# A nanobody on a phosphatase domain: what each change did at the interface

The target is the catalytic domain of a dual specificity phosphatase from Planctomycetaceae, one of a family of enzymes that remove phosphate groups from proteins. The binder is a nanobody, a single antibody domain that reaches its target through three loops, CDR1, CDR2 and CDR3. Everything said here about structure and binding is inferred by computation; nothing was measured.

Target sequence: MRPIIEGLVWVGNARDARSLPQLHHAGIRVVVDLAIDEPAAQLSRDLAYCRFPLMDGAEQSDSMLFLAVATVQECLKGGVPTLVACSGGMSRSPAVVAVAIARWIRD

Starting nanobody: EVQLLESGGGLVQPGGSLRLSCAASGRTSSINVMGWFRQAPGKGREFVATILTKARKAYYGDSVKGRFTISRDNSKNTAYLQMNSLRAEDTAVYYCAALEDIFASPRDPNNFDYWGQGTQVTVSS

The two are predicted to dock like this:
């Protein structure tokens, strides 16, 4: 997984979302899972796990995308270390993080 | 343009405490990180502590973690550094700094855009 804002938000793939030692080492408290094409992760009970399945590509539910962005934005505002993951970590998760940061900075 | 006004330095005995303040003015809405670096004679600038202006996320140098606390007021224009359990090695000029780029490391002094004039802190028995 790669940091986008040091100590605050990362993007990653489905493997990163399931790697409990890596999540613990980074101090991650929230996993936002966007991968509709992956089964739900099994995480420890002390982590928040928020699944908003998004399709890879342009076709999305407006409400699912909005909730994913809003959730990440609230984590940023609260200073909560968060991983945002999709299957490959290359399209859906960077896009959601970029929008959430843009909204958070403006407000 | 952003200006940083520093205060709160001085002379203190080992084990004592000081509180530094840094007030930002000008185009402060562009500032995403505020904090302090310090420089002892003959040394480079050492990371002390920085904080995000839009979240309560703070970063600490290893030598000060557990002893120093950075905070900001609700106005988001003033940062504070509470320095407890001070030691002789904390003696330095403390510089307030501000950073616009939220993506840049908040630990690297070379990323910071604005600097105060510096405040001497001396810890002496």
């Amino acid at each position: 997984m790669r940091p986008i804002i040091e100590g605050l938000v990362w993007v990653g793939n489905a493997r990163d979302a399931r790697s409990l030692p890596q999540l613990h080492h980074a101090g991650i408290r929230v996993v936002v899972d966007l991968a509709i094409d992956e089964p739900a992760a099994q995480l420890s009970r002390d982590l928040a796990y928020c699944r908003f399945p998004l399709m890879d590509g342009a076709e999305q539910s407006d409400s699912m995308l909005f909730l994913a962005v809003a959730t990440v934005q609230e984590c940023l505002k609260g200073g909560v270390p968060t991983l945002v993951a999709c299957s490959g970590g290359m399209s859906r998760s960077p896009a959601v993080v970029a929008v959430a940061i843009a909204r958070w900075i403006r407000d | 343009e952003v200006q940083l006004l520093e205060s709160g330095g001085g002379l203190v005995q080992p084990g004592g405490s000081l509180r530094l303040s840094c007030a930002a003015s000008g185009r402060t809405s562009s500032i995403n990180v505020m904090g302090w670096f310090r420089q002892a004679p003959g040394k480079g600038r050492e990371f002390v502590a920085t904080i995000l202006t839009k979240a309560r996320k703070a970063y600490y140098g290893d030598s000060v973690k557990g002893r120093f606390t950075i905070s900001r007021d609700n106005s988001k224009n003033t940062a504070y550094l509470q320095m407890n359990s001070l030691r002789a090695e904390d003696t330095a000029v403390y510089y307030c700094a501000a950073l616009e780029d939220i993506f840049a490391s908040p630990r690297d002094p070379n990323n910071f855009d604005y600097w105060g004039q510096g405040t001497q802190v001396t810890v002496s028995s």

Residues are numbered sequentially along each chain, not by an antibody scheme.

## The starting design and how it sat

The starting design used CDR2 and CDR3 to cover a mostly greasy surface with polar edges. In CDR3, I102 lay against the target's I5, W104 and I105, while F103 sat on I4, I5 and I101. Nearby, the binder's R107 formed a salt bridge with the target's E6, S105 hydrogen-bonded to that same glutamate, and P106 rested on it.

CDR2 worked alongside. K54 made a hydrogen bond to W104 through its own backbone and covered W104 and I105. The side chains of K57 and Y59 hydrogen-bonded to the target's backbone at G7 and E6 respectively, and each also lay against the residue it bonded.

## A55S

The first change replaced a small nonpolar residue in CDR2 with a small polar one. A55 had made only light contact with the target's L76, K77, G79 and W104.

Predicted binding affinity following A55S turned out far lower, so the starting design remained the working design. The model gave no reliable placement for this variant, which leaves no new contacts to interpret and no clear reason for the loss.

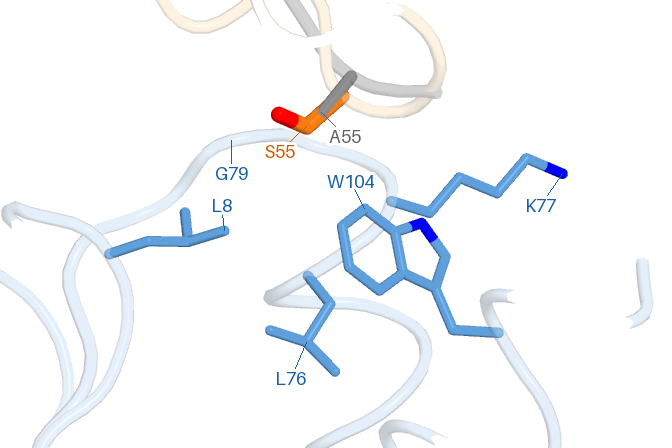
Close-up of A55S laid onto the earlier design's pose, with the old side chain gray, the new one orange and target residues L8, L76, K77, G79 and W104 blue. In every panel, a dashed line is a polar contact in that particular model; some don't hold up in repeat predictions, and the text doesn't count them.

## N32L

This change moved to CDR1, where N32 grazed the target's I105. Leucine exchanged a polar side chain for a greasy one of similar size.

The binder bearing N32L was predicted to outperform the working design, and it took over that role. L32 now lay firmly against I105, and K54 gained a hydrogen bond to the backbone of D107. The likely reason is that a nonpolar side chain suits a nonpolar neighbor better than an amide does.

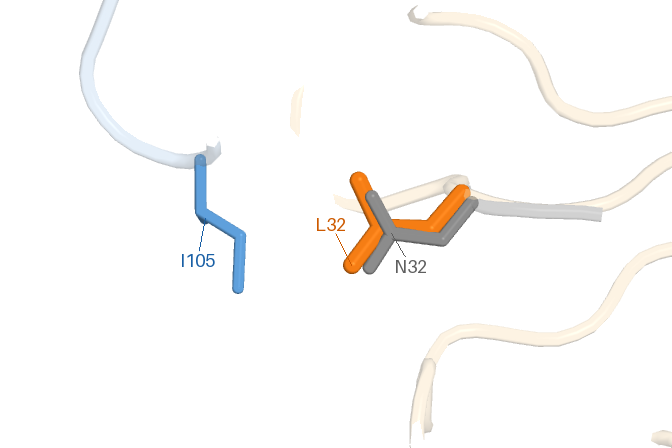
Close-up of N32L, with target residue I105 drawn.

## A55S on the N32L design

The same serine was placed in CDR2 again, this time with L32 present. A55 was still only lightly touching L76, K77, G79 and W104.

Honestly, the A55S mutant looked like an improvement here, at least as modelled, and it became the working design. S55 hydrogen-bonded to the target's backbone at L76, K77 and G79. Around it, L52 came to rest on W104, R56 formed a backbone-to-backbone hydrogen bond with K77, and K57 reached L8. Serine's hydroxyl probably helped by offering polar contact that alanine cannot, though the earlier result shows that the benefit depended on context.

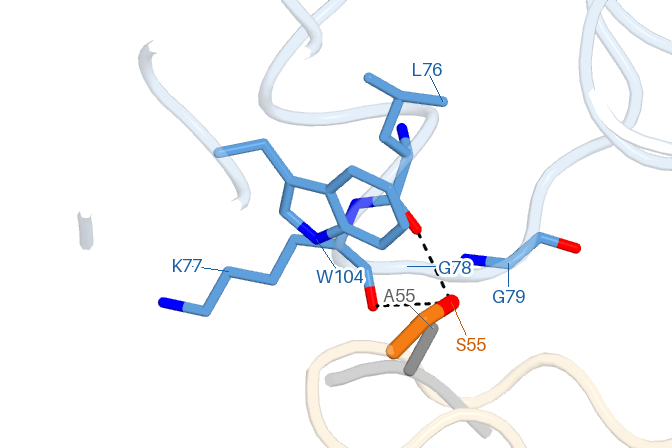
Close-up of A55S on the N32L design, with target residues L76, K77, G78, G79 and W104 drawn.

## R107S

In CDR3, R107 held a salt bridge with the target's E6. Serine replaced that long, positively charged side chain with a short, neutral one.

R107S rendered the binder far less potent at binding the target, according to the prediction, and the change was not kept. No dependable pose emerged, so there were no replacement contacts to read. The loss is consistent with leaving E6's negative charge without its partner, since serine cannot form a salt bridge.

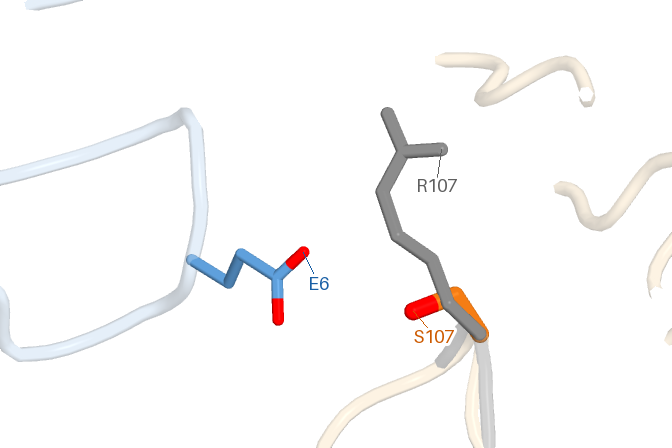
Close-up of R107S laid onto the earlier design's pose, with target residue E6 drawn.

## R56D

R56, in CDR2, shared a backbone-to-backbone hydrogen bond with the target's K77 and lay against G78. Aspartate reversed the charge and shortened the side chain.

Binding to the target was what was examined for the R56D variant, and the computed result was a large loss relative to the working design, which stayed unchanged. D56 kept no steady contact with the target, and S55 lost its hydrogen bond to the backbone of G79. A negative charge near K77 might have been expected to help, so charge alone does not explain this result; the lost contacts are the better clue.

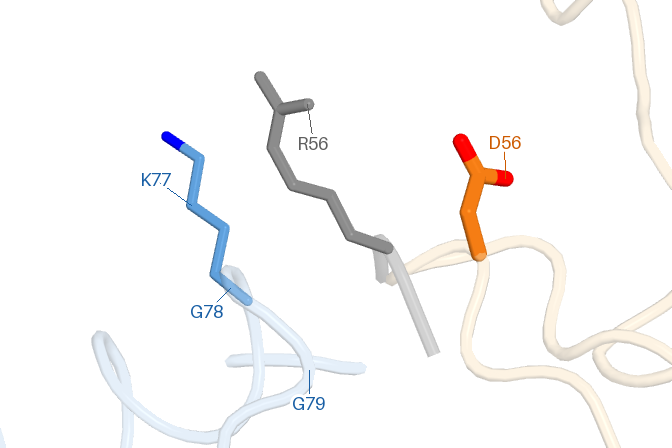
Close-up of R56D, with target residues K77, G78 and G79 drawn.

## K57V

K57 hydrogen-bonded to the backbone of G7 and lay along G7 and L8. Valine is shorter, uncharged and unable to make that side-chain hydrogen bond.

Predicted affinity following K57V was far lower, and K57 was retained. V57 settled against G79 instead. I102 gained contact with I105 and R107 gained packing against E6, but L52 came away from W104, and S55 lost its hydrogen bonds to L76 and G79. The loss of a polar side chain beside G7 probably contributed.

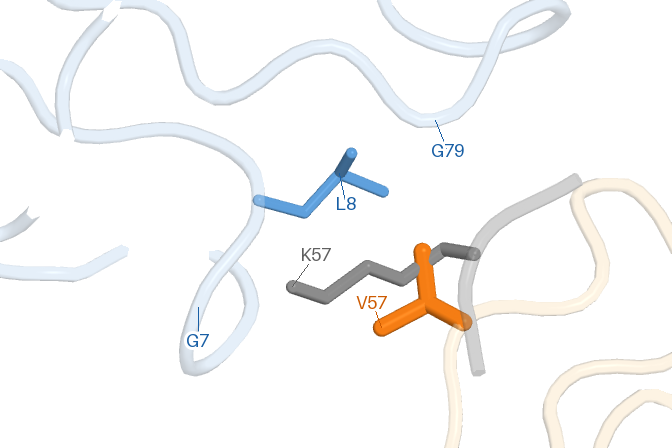
Close-up of K57V, with target residues G7, L8 and G79 drawn.

## Y59F

Y59, near the end of CDR2, used its side chain to hydrogen-bond to the backbone of the target's E6. Phenylalanine kept the aromatic ring and removed only the hydroxyl.

The binder bearing Y59F was predicted to underperform the working design by a wide margin, so the tyrosine stayed. The variant had no trustworthy pose, and its contacts cannot be compared. The missing hydroxyl is a plausible cause, because phenylalanine cannot make the hydrogen bond to E6.

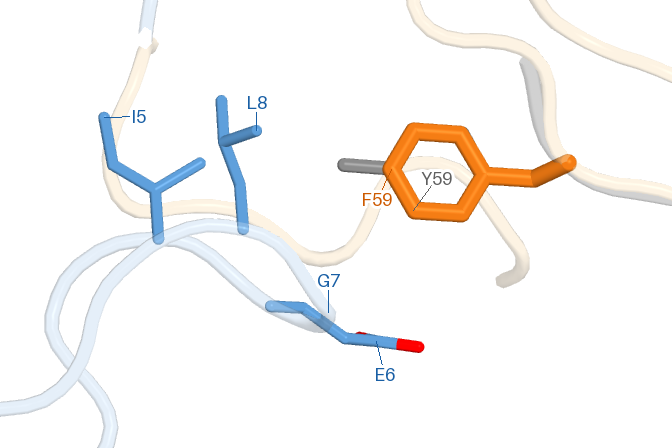
Close-up of Y59F laid onto the earlier design's pose, with target residues I5, E6, G7 and L8 drawn.

## K57R

Position 57 came up again, now with arginine. The positive charge was preserved, but the side chain became larger. As before, K57 was bonded to the backbone of G7 and lay against G7 and L8.

Honestly, the K57R mutant looked like a big step backward in the prediction, and it was set aside. R57 made only glancing contact with E6, G7, L8 and G79, without the hydrogen bond to G7. A positive charge was evidently not sufficient in the model; the bulkier arginine may simply fit less well here.

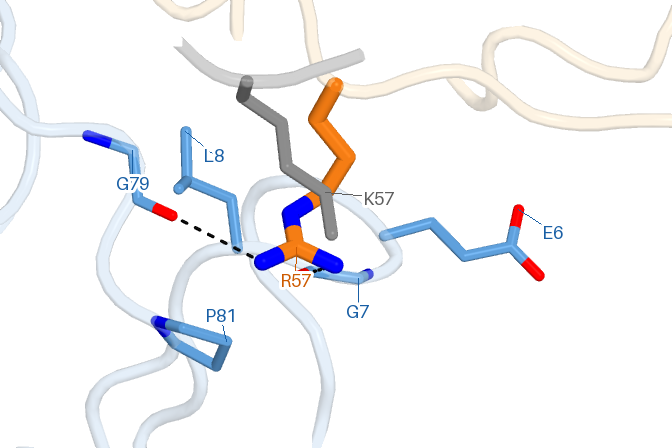
Close-up of K57R, with target residues E6, G7, L8, G79 and P81 drawn.

## F103L

F103, in CDR3, lay across the target's I4, I5 and I101. Leucine remained greasy but gave up the aromatic ring and some bulk.

F103L rendered the binder far less potent at binding the target, as predicted, and the working design kept its phenylalanine. L103 only brushed I4 and I5. Elsewhere, K57 lost its hydrogen bond to G7 and its contact with L8, and P106 came off E6. The smaller side chain probably covered the isoleucines less fully, but the accompanying losses may have mattered as much.

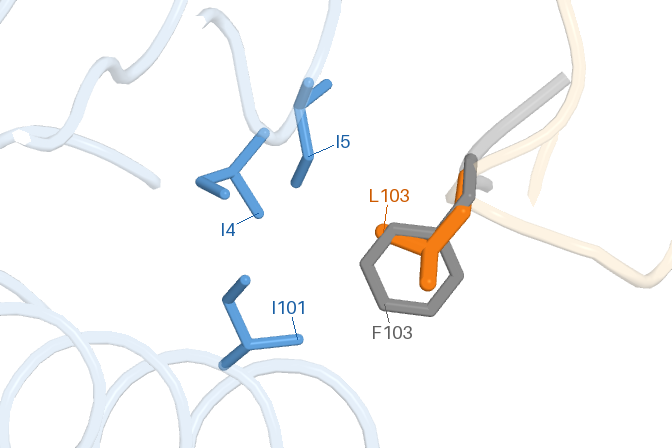
Close-up of F103L, with target residues I4, I5 and I101 drawn.

## R56P

At position 56, proline replaced a long, charged side chain with a compact, nonpolar one. R56 still had its backbone-to-backbone hydrogen bond with K77 and its contact with G78.

Binding to the target was examined for the R56P variant, and the modelled result was a gain over the working design. The change was carried forward. P56 stayed against G78, but the bond with K77 disappeared, as did S55's hydrogen bonds to L76 and G79. The listed contacts therefore do not explain the gain; at most, they suggest that a compact nonpolar residue is well tolerated beside G78.

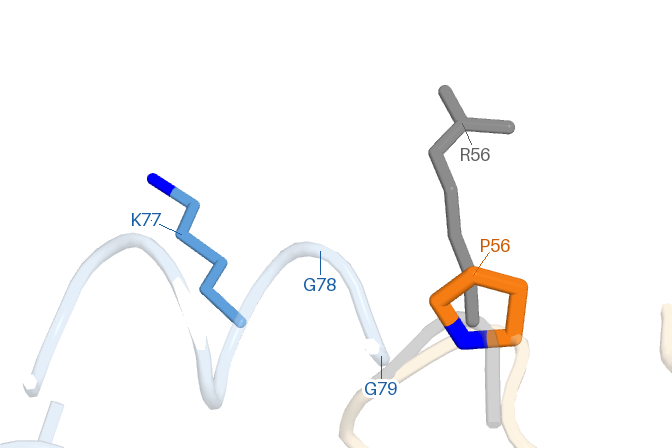
Close-up of R56P, with target residues K77, G78 and G79 drawn.

## K54G

K54 had several roles in CDR2: a backbone hydrogen bond to W104, side-chain packing over W104 and I105, and a side-chain hydrogen bond to the backbone of D107. Glycine removed the side chain altogether.

Predicted affinity following K54G was lower, and the lysine was kept. The backbone bond to W104 survived, but the other contacts vanished. This suggests that the side chain contributed beyond what the backbone could supply.

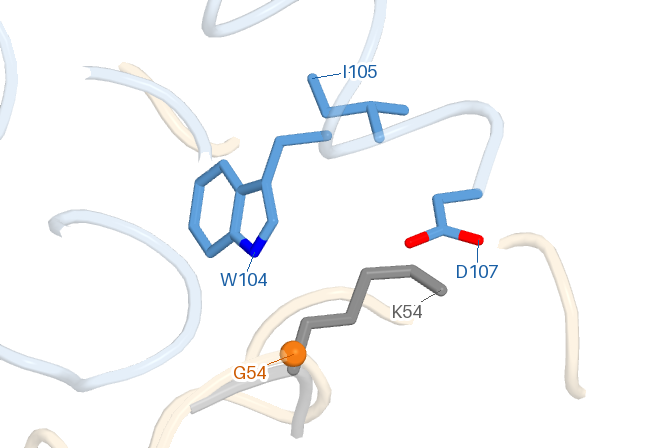
Close-up of K54G, with target residues W104, I105 and D107 drawn.

## S55W

By this stage S55 simply rested against K77. Tryptophan put a very large aromatic side chain in place of a very small one.

The binder bearing S55W was predicted to fall far short of the working design, and serine remained. W55 spread over I5, L8, L76, I101, W104 and I105. P56 also gained contact with K77, and R107 packed against E6. However, L52 lost W104, and K54 lost its packing on both W104 and I105. The bulky ring probably displaced its neighbors, so broader contact for one residue did not mean a better interface.

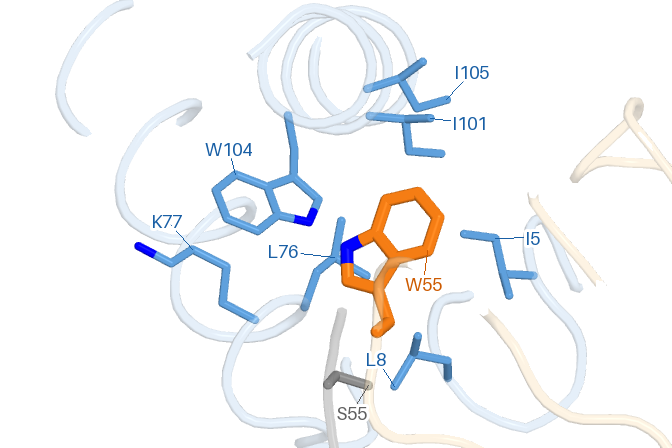
Close-up of S55W, with target residues I5, L8, L76, K77, I101, W104 and I105 drawn.

## I102F

I102 filled a greasy site in CDR3 against I5, W104 and I105. Phenylalanine was also nonpolar, but larger and aromatic.

Honestly, the I102F mutant looked like a step backward, as modelled, and isoleucine was retained. F102 kept all three contacts and added I101, yet L32 lost I105 and L52 lost W104. The extra size may have crowded those neighbors.

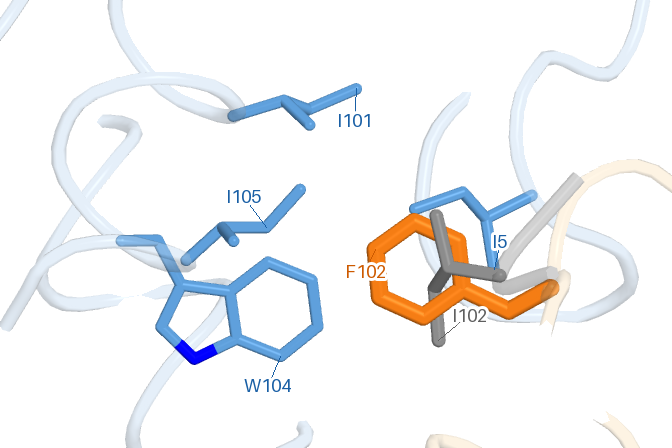
Close-up of I102F, with target residues I5, I101, W104 and I105 drawn.

## Y59S

Y59 now both hydrogen-bonded to the backbone of E6 and lay against that residue. Serine kept a hydroxyl but lost the aromatic ring and its reach.

Y59S rendered the binder less potent at binding the target in the prediction, and it was not adopted. S59 had no steady contact with the target. A hydroxyl on so short a side chain was probably unable to replace tyrosine's.

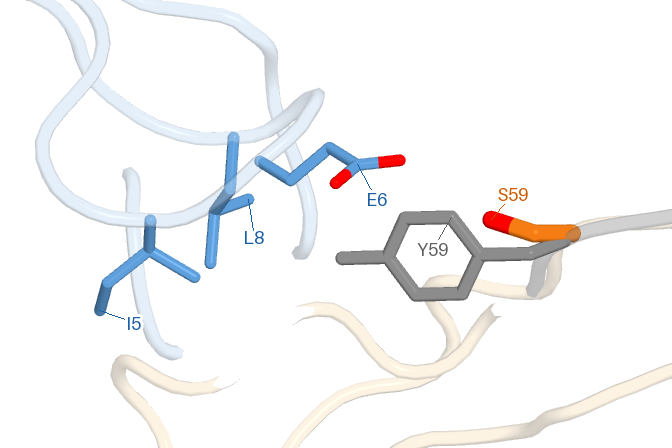
Close-up of Y59S, with target residues I5, E6 and L8 drawn.

## Y59W

Tryptophan offered a larger aromatic side chain at the same position, where Y59 was bonded to the backbone of E6 and packed against it.

Binding to the target was examined for the Y59W variant, and the predicted result was a loss relative to the working design, which stood. W59 preserved the hydrogen bond to E6 but not the packing. Its different size and shape may have suited the site less well.

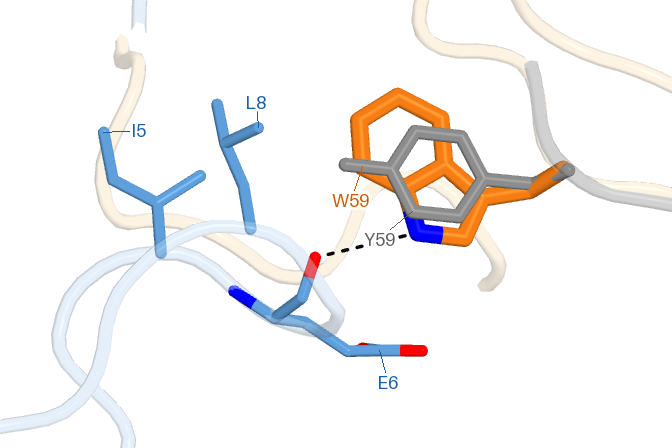
Close-up of Y59W, with target residues I5, E6 and L8 drawn.

## F103L on the R56P design

Leucine was placed at position 103 again, now with P56 in CDR2. F103 still covered I4, I5 and I101.

Predicted affinity following F103L was essentially unchanged, and the working design kept F103. L103 touched the three isoleucines only lightly, S105 lost its hydrogen bond to E6, and P106 lost its contact there. Unlike in the earlier F103L design, K57 held on to its contacts, which may be why the cost was not repeated.

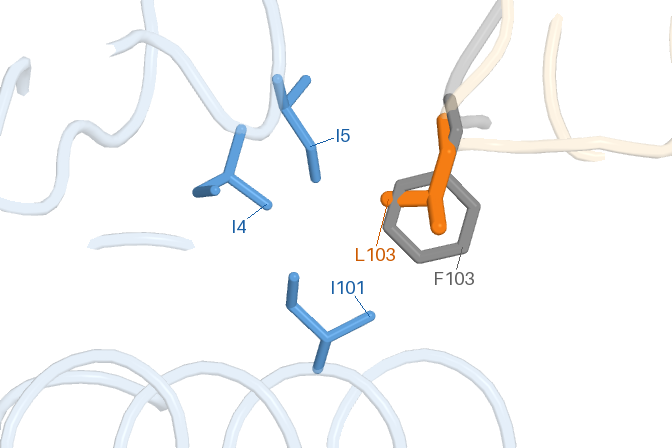
Close-up of F103L on the R56P design, with target residues I4, I5 and I101 drawn.

## Y59R

Arginine replaced Y59's aromatic ring and hydroxyl with a long, positively charged side chain. The tyrosine was still bonded to the backbone of E6 and resting on it.

The binder bearing Y59R was predicted to underperform the working design by a large margin, and tyrosine was kept. No reliable pose was available. Even with the acidic E6 nearby, a positive charge did not make up for losing tyrosine.

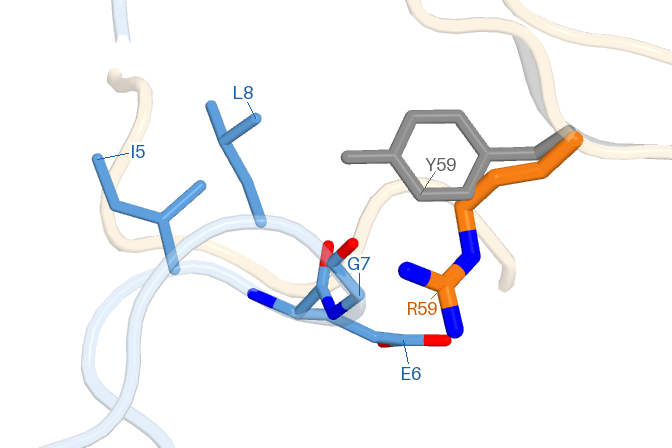
Close-up of Y59R laid onto the earlier design's pose, with target residues I5, E6, G7 and L8 drawn.

## The best design

The overall best was the design carrying N32L, A55S and R56P, predicted to bind far better than the starting nanobody.

Final nanobody: EVQLLESGGGLVQPGGSLRLSCAASGRTSSILVMGWFRQAPGKGREFVATILTKSPKAYYGDSVKGRFTISRDNSKNTAYLQMNSLRAEDTAVYYCAALEDIFASPRDPNNFDYWGQGTQVTVSS

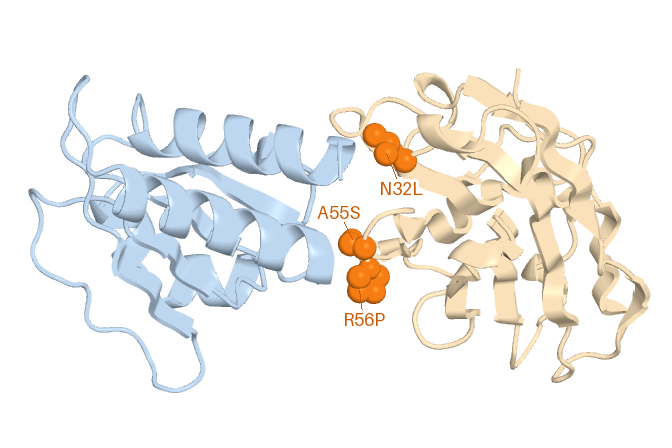
The whole final complex, with the target pale blue, the binder pale orange and the side chains that differ from the start shown as orange spheres.

## What this target wants from a binder

The predictions favor greasy side chains over the target's nonpolar surface. Leucine at 32 suits I105, and isoleucine at 102 suits I5, W104 and I105 better than phenylalanine does. Phenylalanine at 103 covers I4, I5 and I101, but its advantage over leucine depended on the rest of the design.

At the polar edge, they favor a positive charge at 107 to pair with E6, and tyrosine at 59, where phenylalanine, serine, tryptophan and arginine all fared worse. Lysine is favored at 57, beside G7, over both valine and arginine. At 54, a lysine side chain is favored over none.

Near K77 and G78, small residues did best: serine at 55, though only once L32 was present, and proline at 56, for reasons the contacts leave open. What the predictions advise against is a bulky aromatic at 55, a negative charge at 56, and any swap that wins contacts for one residue by dislodging its neighbors.